# Exploring a minibinder for a maleylpyruvate isomerase domain

The target was a maleylpyruvate isomerase N-terminal domain-containing protein from Acidobacteriota.

Target sequence: MKKAELLERVRGAHGEMLRALEGLTEEEATRAGLNPNWSVRDALSHVVAWELEGARSIKAIGEGTYQPRPFDKEAIDTFNDSAVEERRSRTFAEVRAEFDEAHREMTQVLETLPDEIEERTPTYKFAEGVTFRHLSQHAAQIAEWRKKMMNAE

Starting minibinder: SVPELIDRAIDVLDDYPNDSPEGRRLAEELIAELNAAIAEKAAEGDTQAVGGAEALTFELLRFLDPDRV

Here is the predicted structure of the unmutated complex.
């Protein structure tokens, strides 16, 4: 895959998320019910935290400075809980601004990759996973929830 | 070996849908094998050899529970 194609997909997924968030009020975005215990702000906080962690990890792998850490179900749950708790004192508008900053950090890291990217590599699979696949998945989840919320109102 | 585990992990991610019972079984098996190999290499101080393996452990965990990650 060309790096420019990867970046286009990442930018497209970022726009897809922004479109899914468009027009939400602070009250709507902080209302629980997207997942049993999550609001839209919580889901966005989760996305922000993983995009920042992804950018850091991809950069560290490329520089040879990567520090191993356990990745099991408990570690992921702990990371997700921390990401959400850290941002529950922030407004939806503030978390959305963090999402734009996380996108800029990720695209800066991806720009450092070679112009031709081998898709059967850990770096690509991780980049794909934490960016356009993850963003598109949660954007679709949010859009579906908004339909249900609007119909119930 | 770590390279072989990486290849097997990528095969699961490419070849199976998330709800495949066989894909899910393979993912769980590979997560355990990758984590064991990562722990062994980290104990030896070989941190650069395992960065790719940890990235794939994360992707396999997402494969098993997309909403979690």
């Amino acid at each position: 895959m060309k790096k420019a194609e990867l970046l286009e997909r990442v930018r497209g997924a970022h726009g897809e998320m922004l479109r899914a968030l468009e027009g939400l009020t602070e009250e709507e975005a902080t209302r629980a019910g997207l997942n049993p215990n999550w609001s839209v702000r919580d889901a966005l906080s989760h996305v922000v935290a993983w995009e920042l962690e992804g950018a850091r990890s991809i950069k560290a792998i490329g520089e040879g400075t990567y520090q191993p850490r356990p990745f099991d179900k408990e570690a992921i749950d702990t990371f997700n809980d921390s990401a959400v708790e850290e941002r529950r004192s922030r407004t939806f508008a503030e978390v959305r601004a963090e999402f734009d900053e996380a996108h800029r950090e990720m695209t800066q890291v991806l720009e450092t990759l070679p112009d031709e990217i081998e898709e059967r590599t850990p770096t690509y699979k991780f980049a794909e996973g934490v960016t356009f696949r993850h963003l598109s998945q949660h954007a679709a989840q949010i859009a579906e929830w908004r339909k249900k919320m609007m119909n119930a109102e | 070996s770590v390279p072989e585990l990486i290849d097997r992990a990528i095969d699961v991610l490419d070849d199976y849908p998330n709800d495949s019972p066989e894909g899910r079984r393979l993912a769980e098996e590979l997560i355990a094998e990758l984590n064991a190999a990562i722990a062994e290499k980290a104990a030896e101080g070989d941190t650069q050899a395992v960065g790719g393996a940890e990235a794939l452990t994360f992707e396999l965990l997402r494969f098993l529970d997309p909403d979690r990650v």

Every structure and outcome here was predicted by computer, and no binding was measured.

## 1. I38L/A42G/L56I

This mutant was predicted to bind worse than the starting design. In the binder's second helix, A42G removed a contact with target P68, and L38 found no steady partner. In the third helix, L56 had rested against target P122 and K125, whereas isoleucine reached only K125. Thinner packing around the two prolines may explain the drop.

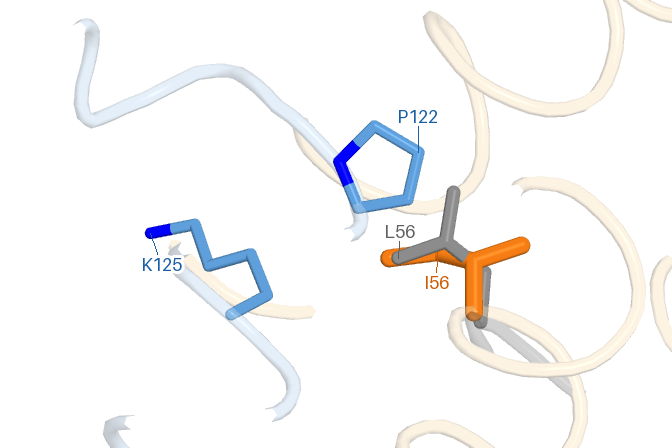
L56I beside target P122 and K125, with the old side chain in gray, the new one in orange and target residues in blue. These views use one predicted model apiece and draw its polar contacts as dashes; the description keeps to bonds found in a majority of the models.

## 2. D11Q/R62A

The pair was expected to reduce affinity. Neutral glutamine could not keep the salt bridge from binder D11, in the first helix, to target R120. Alanine gave up the hydrogen bond from binder R62 to the backbone of target G129. Either polar loss could have been responsible.

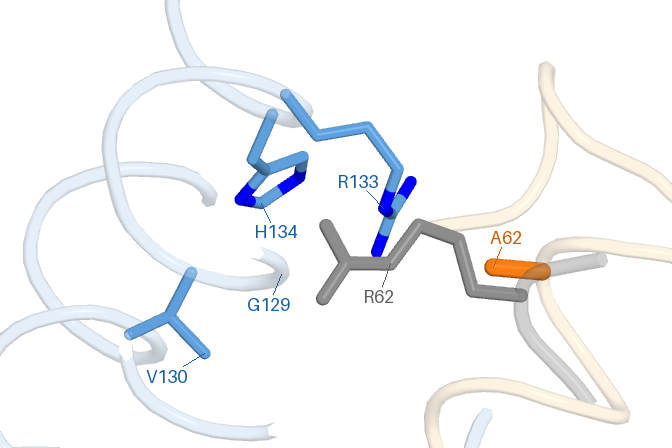
R62A with target G129, V130, R133 and H134.

## 3. E54L/F58Y/R68Q

Together, these substitutions were predicted to be deleterious. Leucine could not reproduce the hydrogen bonds from binder E54 to target Y66 and the R69 backbone. In the binder's tail, R68Q lost a salt bridge to target D77 and a backbone hydrogen bond to N80. Binder Y58 kept the phenylalanine's neighbors, though its hydroxyl may have suited that greasy pocket poorly.

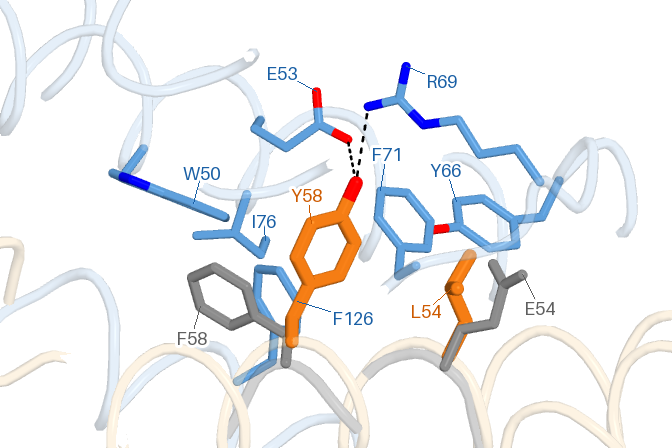
F58Y and E54L among target W50, Y66, R69, F71, I76 and F126.

## 4. G52T/T57I

The model predicted worse binding for this mutant. Both new side chains on the third helix made closer contact, T52 with target P122 and I57 with target F71. Meanwhile, binder T47 lost target P68 and binder L56 lost target K125, so the local gains may have come at the expense of fit elsewhere.

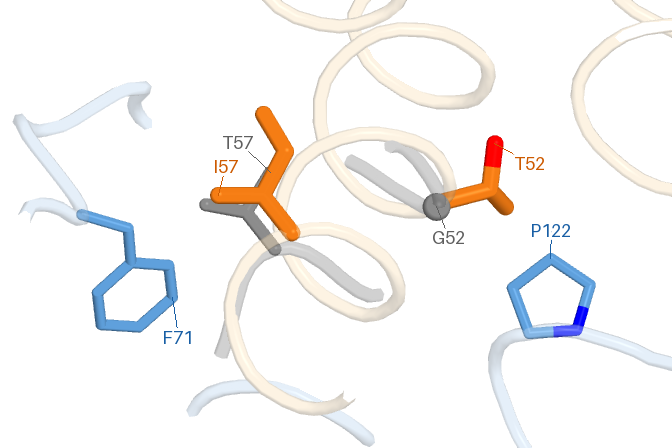
G52T and T57I with target P122 and F71.

## 5. R62Y/D67L/V69Q

This combination was predicted to be neutral. Binder Y62 lay against target R133, H134 and Q137, and hydrogen-bonded to Q137, as binder D67 had done before it became leucine. The backbone of the binder's last residue switched from target H46 and H134 to H138, and the valine's contacts with W50 and I76 disappeared. Gains and losses apparently balanced.

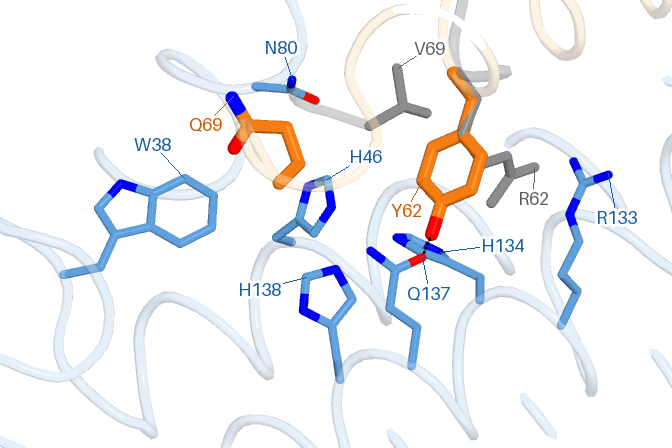
V69Q and R62Y near target H46, R133, H134, Q137 and H138, with the old binder laid onto the new pose.

## 6. I10E/V69I

Affinity was expected to fall with these substitutions. Binder E10 traded the isoleucine's packing for salt bridges to target R120 and K125, but binder D11 and D14 lost their own bridges to R120. The new acid seemed to compete with its neighbors. At the tail, I69 kept target I76 but lost W50, and its backbone bonded to H138 in place of H46 and H134.

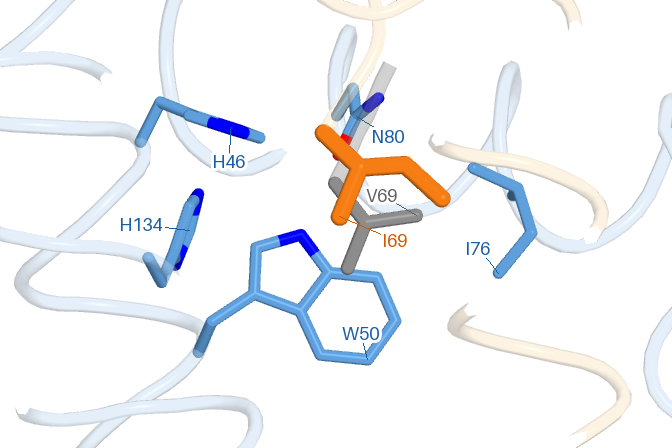
V69I with target H46, W50, I76, N80 and H134.

## 7. Q48D/E59Q/L61F

This third-helix mutant was predicted to bind worse. The shorter D48 no longer reached target G64, and Q59 exchanged contact with target F126 for G129 and a hydrogen bond to the K125 backbone. Binder F61 touched target K73 instead of F71, which also lost contact with binder F58. Poorer coverage of the target's aromatic rings was a plausible cause.

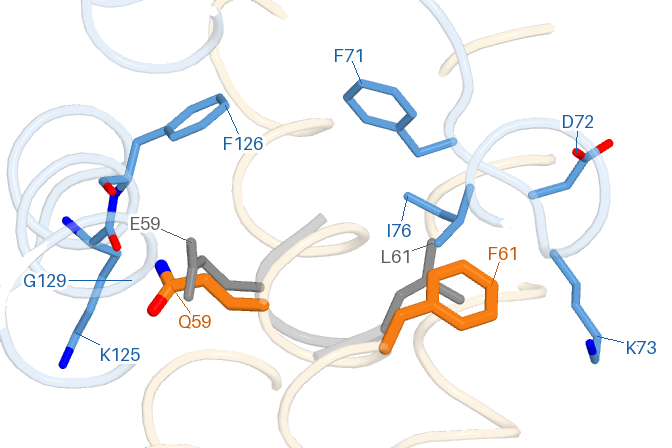
E59Q and L61F near target F71, K73, I76, K125, F126 and G129.

## 8. G52V/A55M

These substitutions were expected to enhance affinity greatly, and the mutant became the current lead. Where binder G52 had only grazed target P122, valine nestled against T121, P122 and K125. One helical turn along, A55 had touched just target F126, while methionine spanned K125, F126 and G129.

The pose shifted too: binder Q48 met target P122, and binder I6 and I10 lost contacts around target residues 120 to 122. The larger nonpolar side chains probably filled space that glycine and alanine had left open, though their separate contributions were unknown.

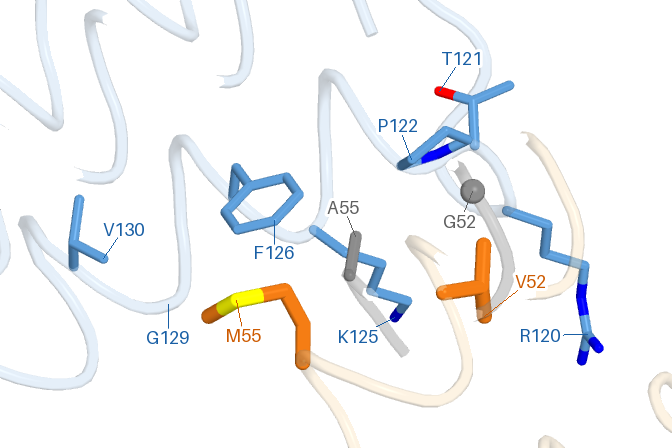
A55M and G52V against target T121, P122, K125, F126 and G129.

## 9. Q48D/D67R

Predicted binding stayed about level with the current lead. Binder D48 touched target P122 just as glutamine had. In the tail, R67 kept the contact and backbone hydrogen bond with target N35, though not the bond to N37. Reliance on the backbone may explain why a charge reversal was tolerated there.

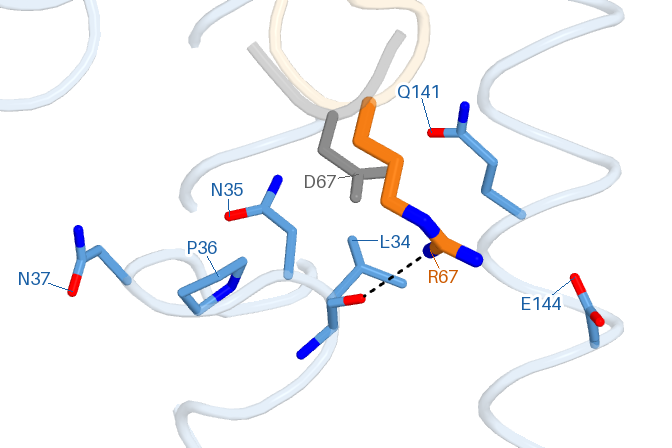
D67R beside target N35, P36, N37 and Q141.

## 10. I10K/E54Q/R62G

No real change in affinity was expected here. Binder I10, by now peripheral, became a lysine close to the like charge of target R133. Binder Q54 lost the hydrogen bond to target Y66 but kept the one to the R69 backbone. Glycine at binder position 62 shed contacts with target H134 and Q137, but also removed a positive charge near R133, which may have compensated.

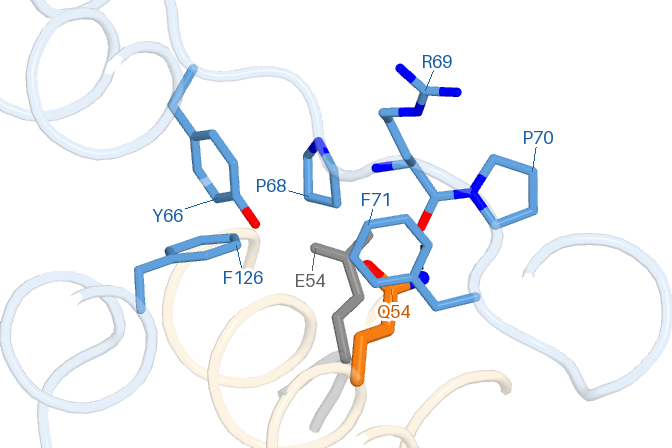
E54Q with target Y66, P68, R69 and F71.

## 11. D7S/E54Q

The two substitutions were predicted to be neutral. In the first helix, S7 replaced a salt bridge to target R120 with a hydrogen bond. Binder Q54 preserved the glutamate's hydrogen bonds to target Y66 and the R69 backbone, along with its contact with F71, suggesting that this position did not need a charge.

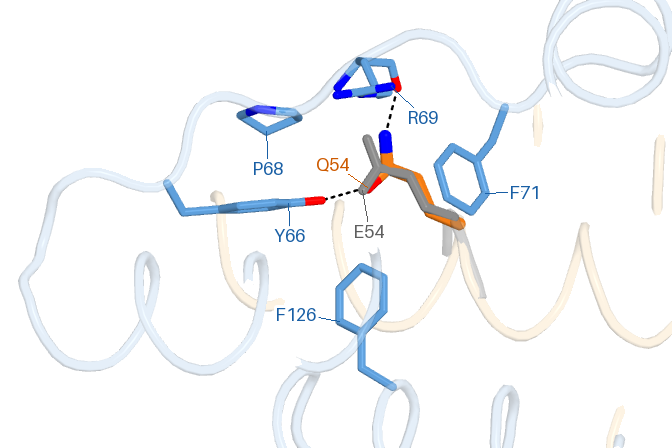
E54Q alongside target Y66, R69 and F71.

## 12. I6D/L30T/R62Q

This mutant was predicted to bind better and took over as the current lead, retaining V52 and M55. Binder I6 had merely brushed target R120, whereas aspartate formed a salt bridge to K125. Binder Q62 stayed against target H134 and Q137 without placing a positive charge beside R133, and binder D14 gained a bridge to that arginine. Neither leucine nor threonine at binder position 30 made steady target contact. A better charge match with this basic surface was the likeliest explanation, although no substitution was tested alone.

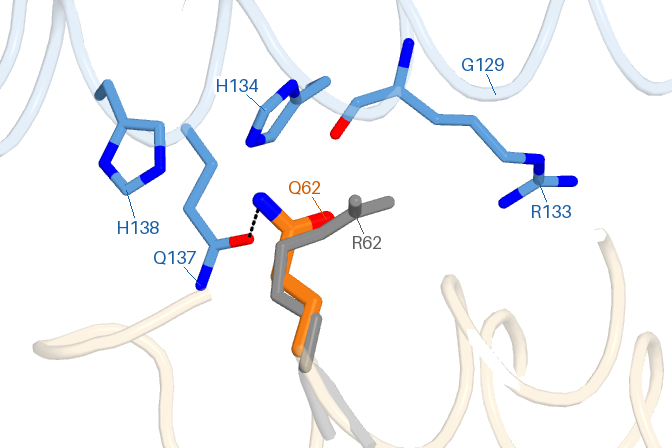
R62Q near target R133, H134 and Q137.

## 13. E54V/F58Y

The pair was expected to reduce affinity relative to the new lead. Binder V54 still touched target F71 but lost the glutamate's hydrogen bond to its backbone. Binder Y58 met target W50, I76 and H134, as phenylalanine had. The missing bond, the added hydroxyl or both could have been costly.

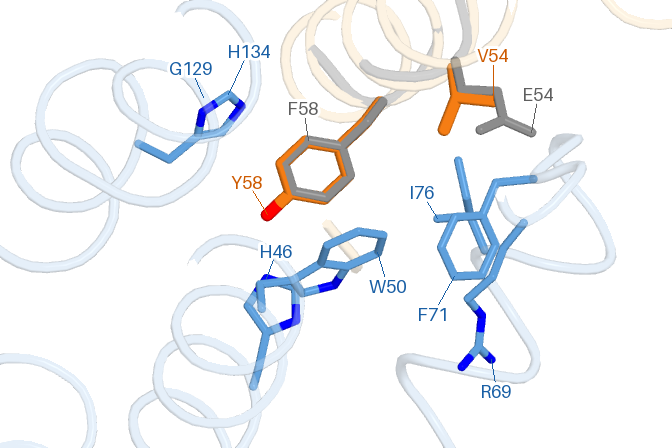
F58Y and E54V among target W50, F71, I76 and H134.

## 14. D14S/T57F

The predicted effect was neutral. Binder T57 had hardly reached target F71, while phenylalanine spread across F71, D72, K73 and I76. Binder S14, however, gave up the salt bridge to target R133, perhaps cancelling any benefit.

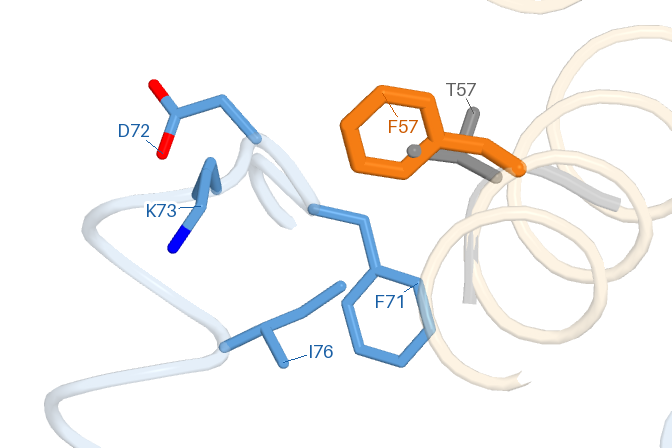
T57F with target F71, D72, K73 and I76.

## 15. E59Q/D67E

This mutant was predicted to bind about as well as the current lead. Binder Q59 lost a salt bridge to target R133 but also escaped the like charge of E128, possibly an even trade. Binder E67 lost the hydrogen bond to target Q141 while keeping its contact with N35 and its backbone bond to N37.

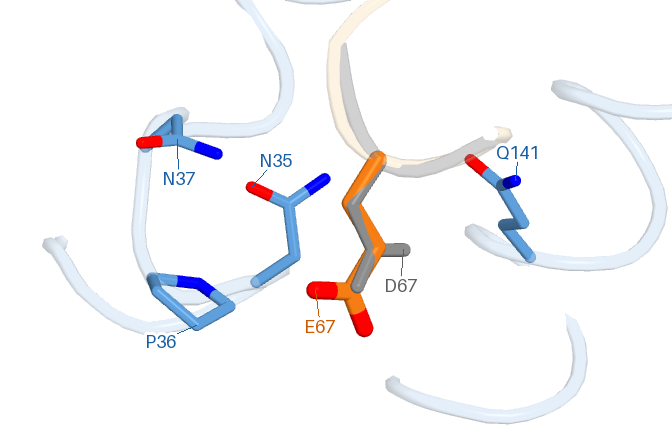
D67E beside target N35, N37 and Q141.

## 16. V50F/G51R/P66I

These substitutions were predicted to be severely deleterious, and the model could not place the binder with confidence. In the lead, binder V50 sat against target P68, G51 lay near target Y66, P68 and P122, and the P66 backbone bonded to target Q141. Bulky residues may have crowded the third helix, or the tail may have missed its rigid proline, but no reliable contacts were available to decide.

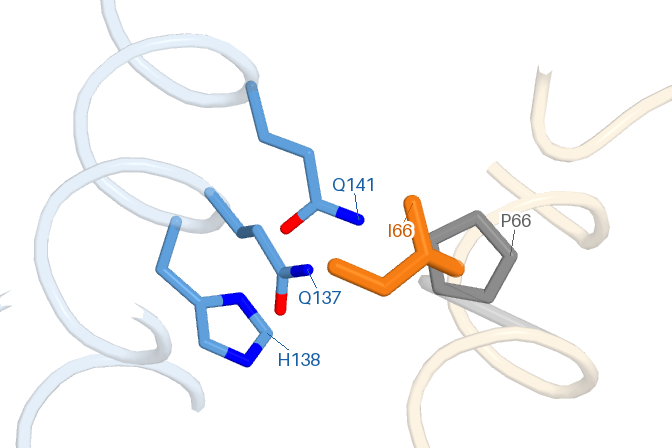
P66I with target Q137, H138 and Q141.

## 17. E54M/F58L

Worse binding was predicted for this mutant. Binder M54 touched target P68, R69 and F71 but lost the hydrogen bond to the F71 backbone. Binder L58 kept target W50 and I76 yet fell short of H134. Extra nonpolar contact apparently did not make up for the missing bond and aromatic ring.

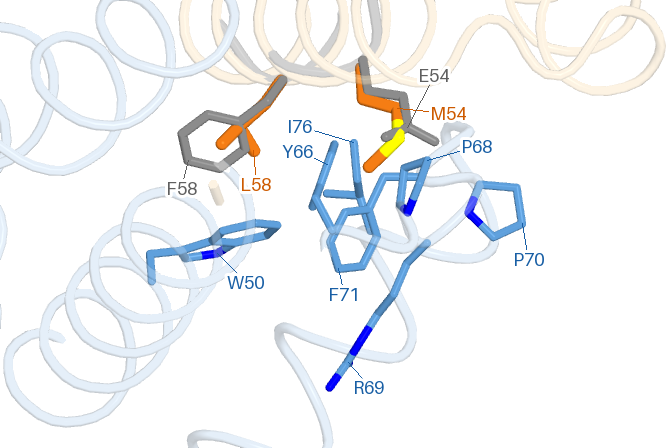
E54M and F58L among target W50, P68, R69, F71 and I76.

## 18. V50M/F58I/D67K

This combination was expected to reduce affinity sharply. Binder M50 still touched target P68, and I58 exchanged target H134 for F71. Binder K67 gained a salt bridge to target D81 but lost hydrogen bonds to N37 and Q141. Binder Q62 and P66 also lost their hold on target H134, Q137 and Q141, suggesting that the end of the third helix and the tail had been unseated.

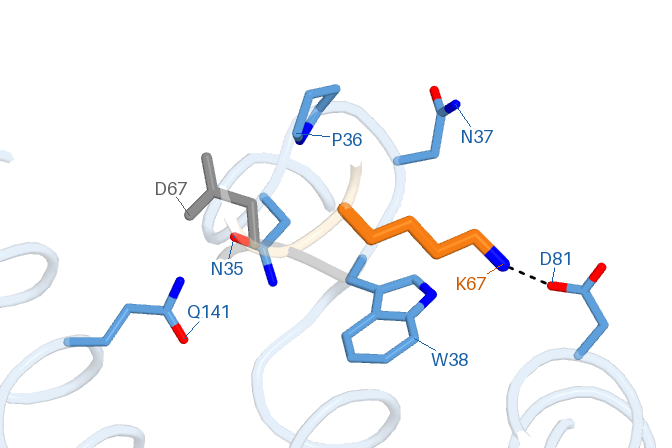
D67K near target N35, N37, W38, D81 and Q141.

## What the predictions favor

The best design was mutant 12, which carried I6D/L30T/G52V/A55M/R62Q and was predicted to bind far better than the start, with a confidently modelled interface.

Final sequence: SVPELDDRAIDVLDDYPNDSPEGRRLAEETIAELNAAIAEKAAEGDTQAVGVAEMLTFELLQFLDPDRV

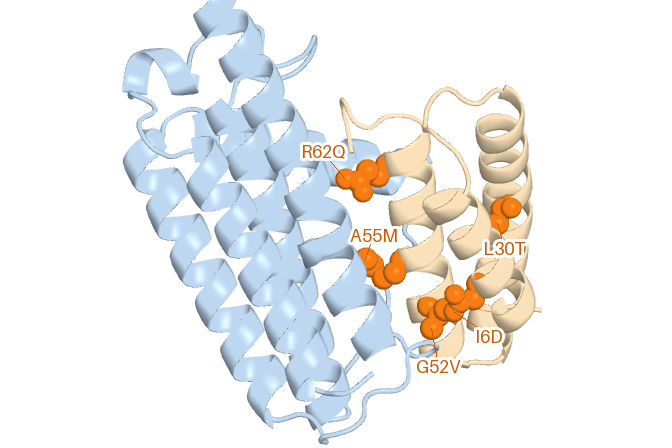
The final complex, with the target in pale blue, the binder in pale orange and side chains that differ from the start as orange spheres.

The binder's third helix carried the core of the interface. The predictions favored nonpolar V52 and M55 together against target T121, P122, K125, F126 and G129. They also favored phenylalanine at binder position 58, against target W50, I76 and H134, and glutamate or glutamine at 54, hydrogen-bonded to the target's loop around F71. Every mutant that replaced F58 or made position 54 nonpolar fared worse, although those changes usually came together.

Around that core, the preferred design matched the target's basic R120, K125 and R133 with binder D7, D6 and D14, and placed neutral Q62 near R133. Its tail held on through backbone hydrogen bonds and salt bridges from binder R68 to target D77 and D81, while position 67 tolerated several side chains.

The predictions argued against crowding another acid into binder position 10 in the starting pose, and especially against bulk at binder positions 50 and 51. Both of the largest setbacks included a bigger residue in place of V50, though always alongside other substitutions.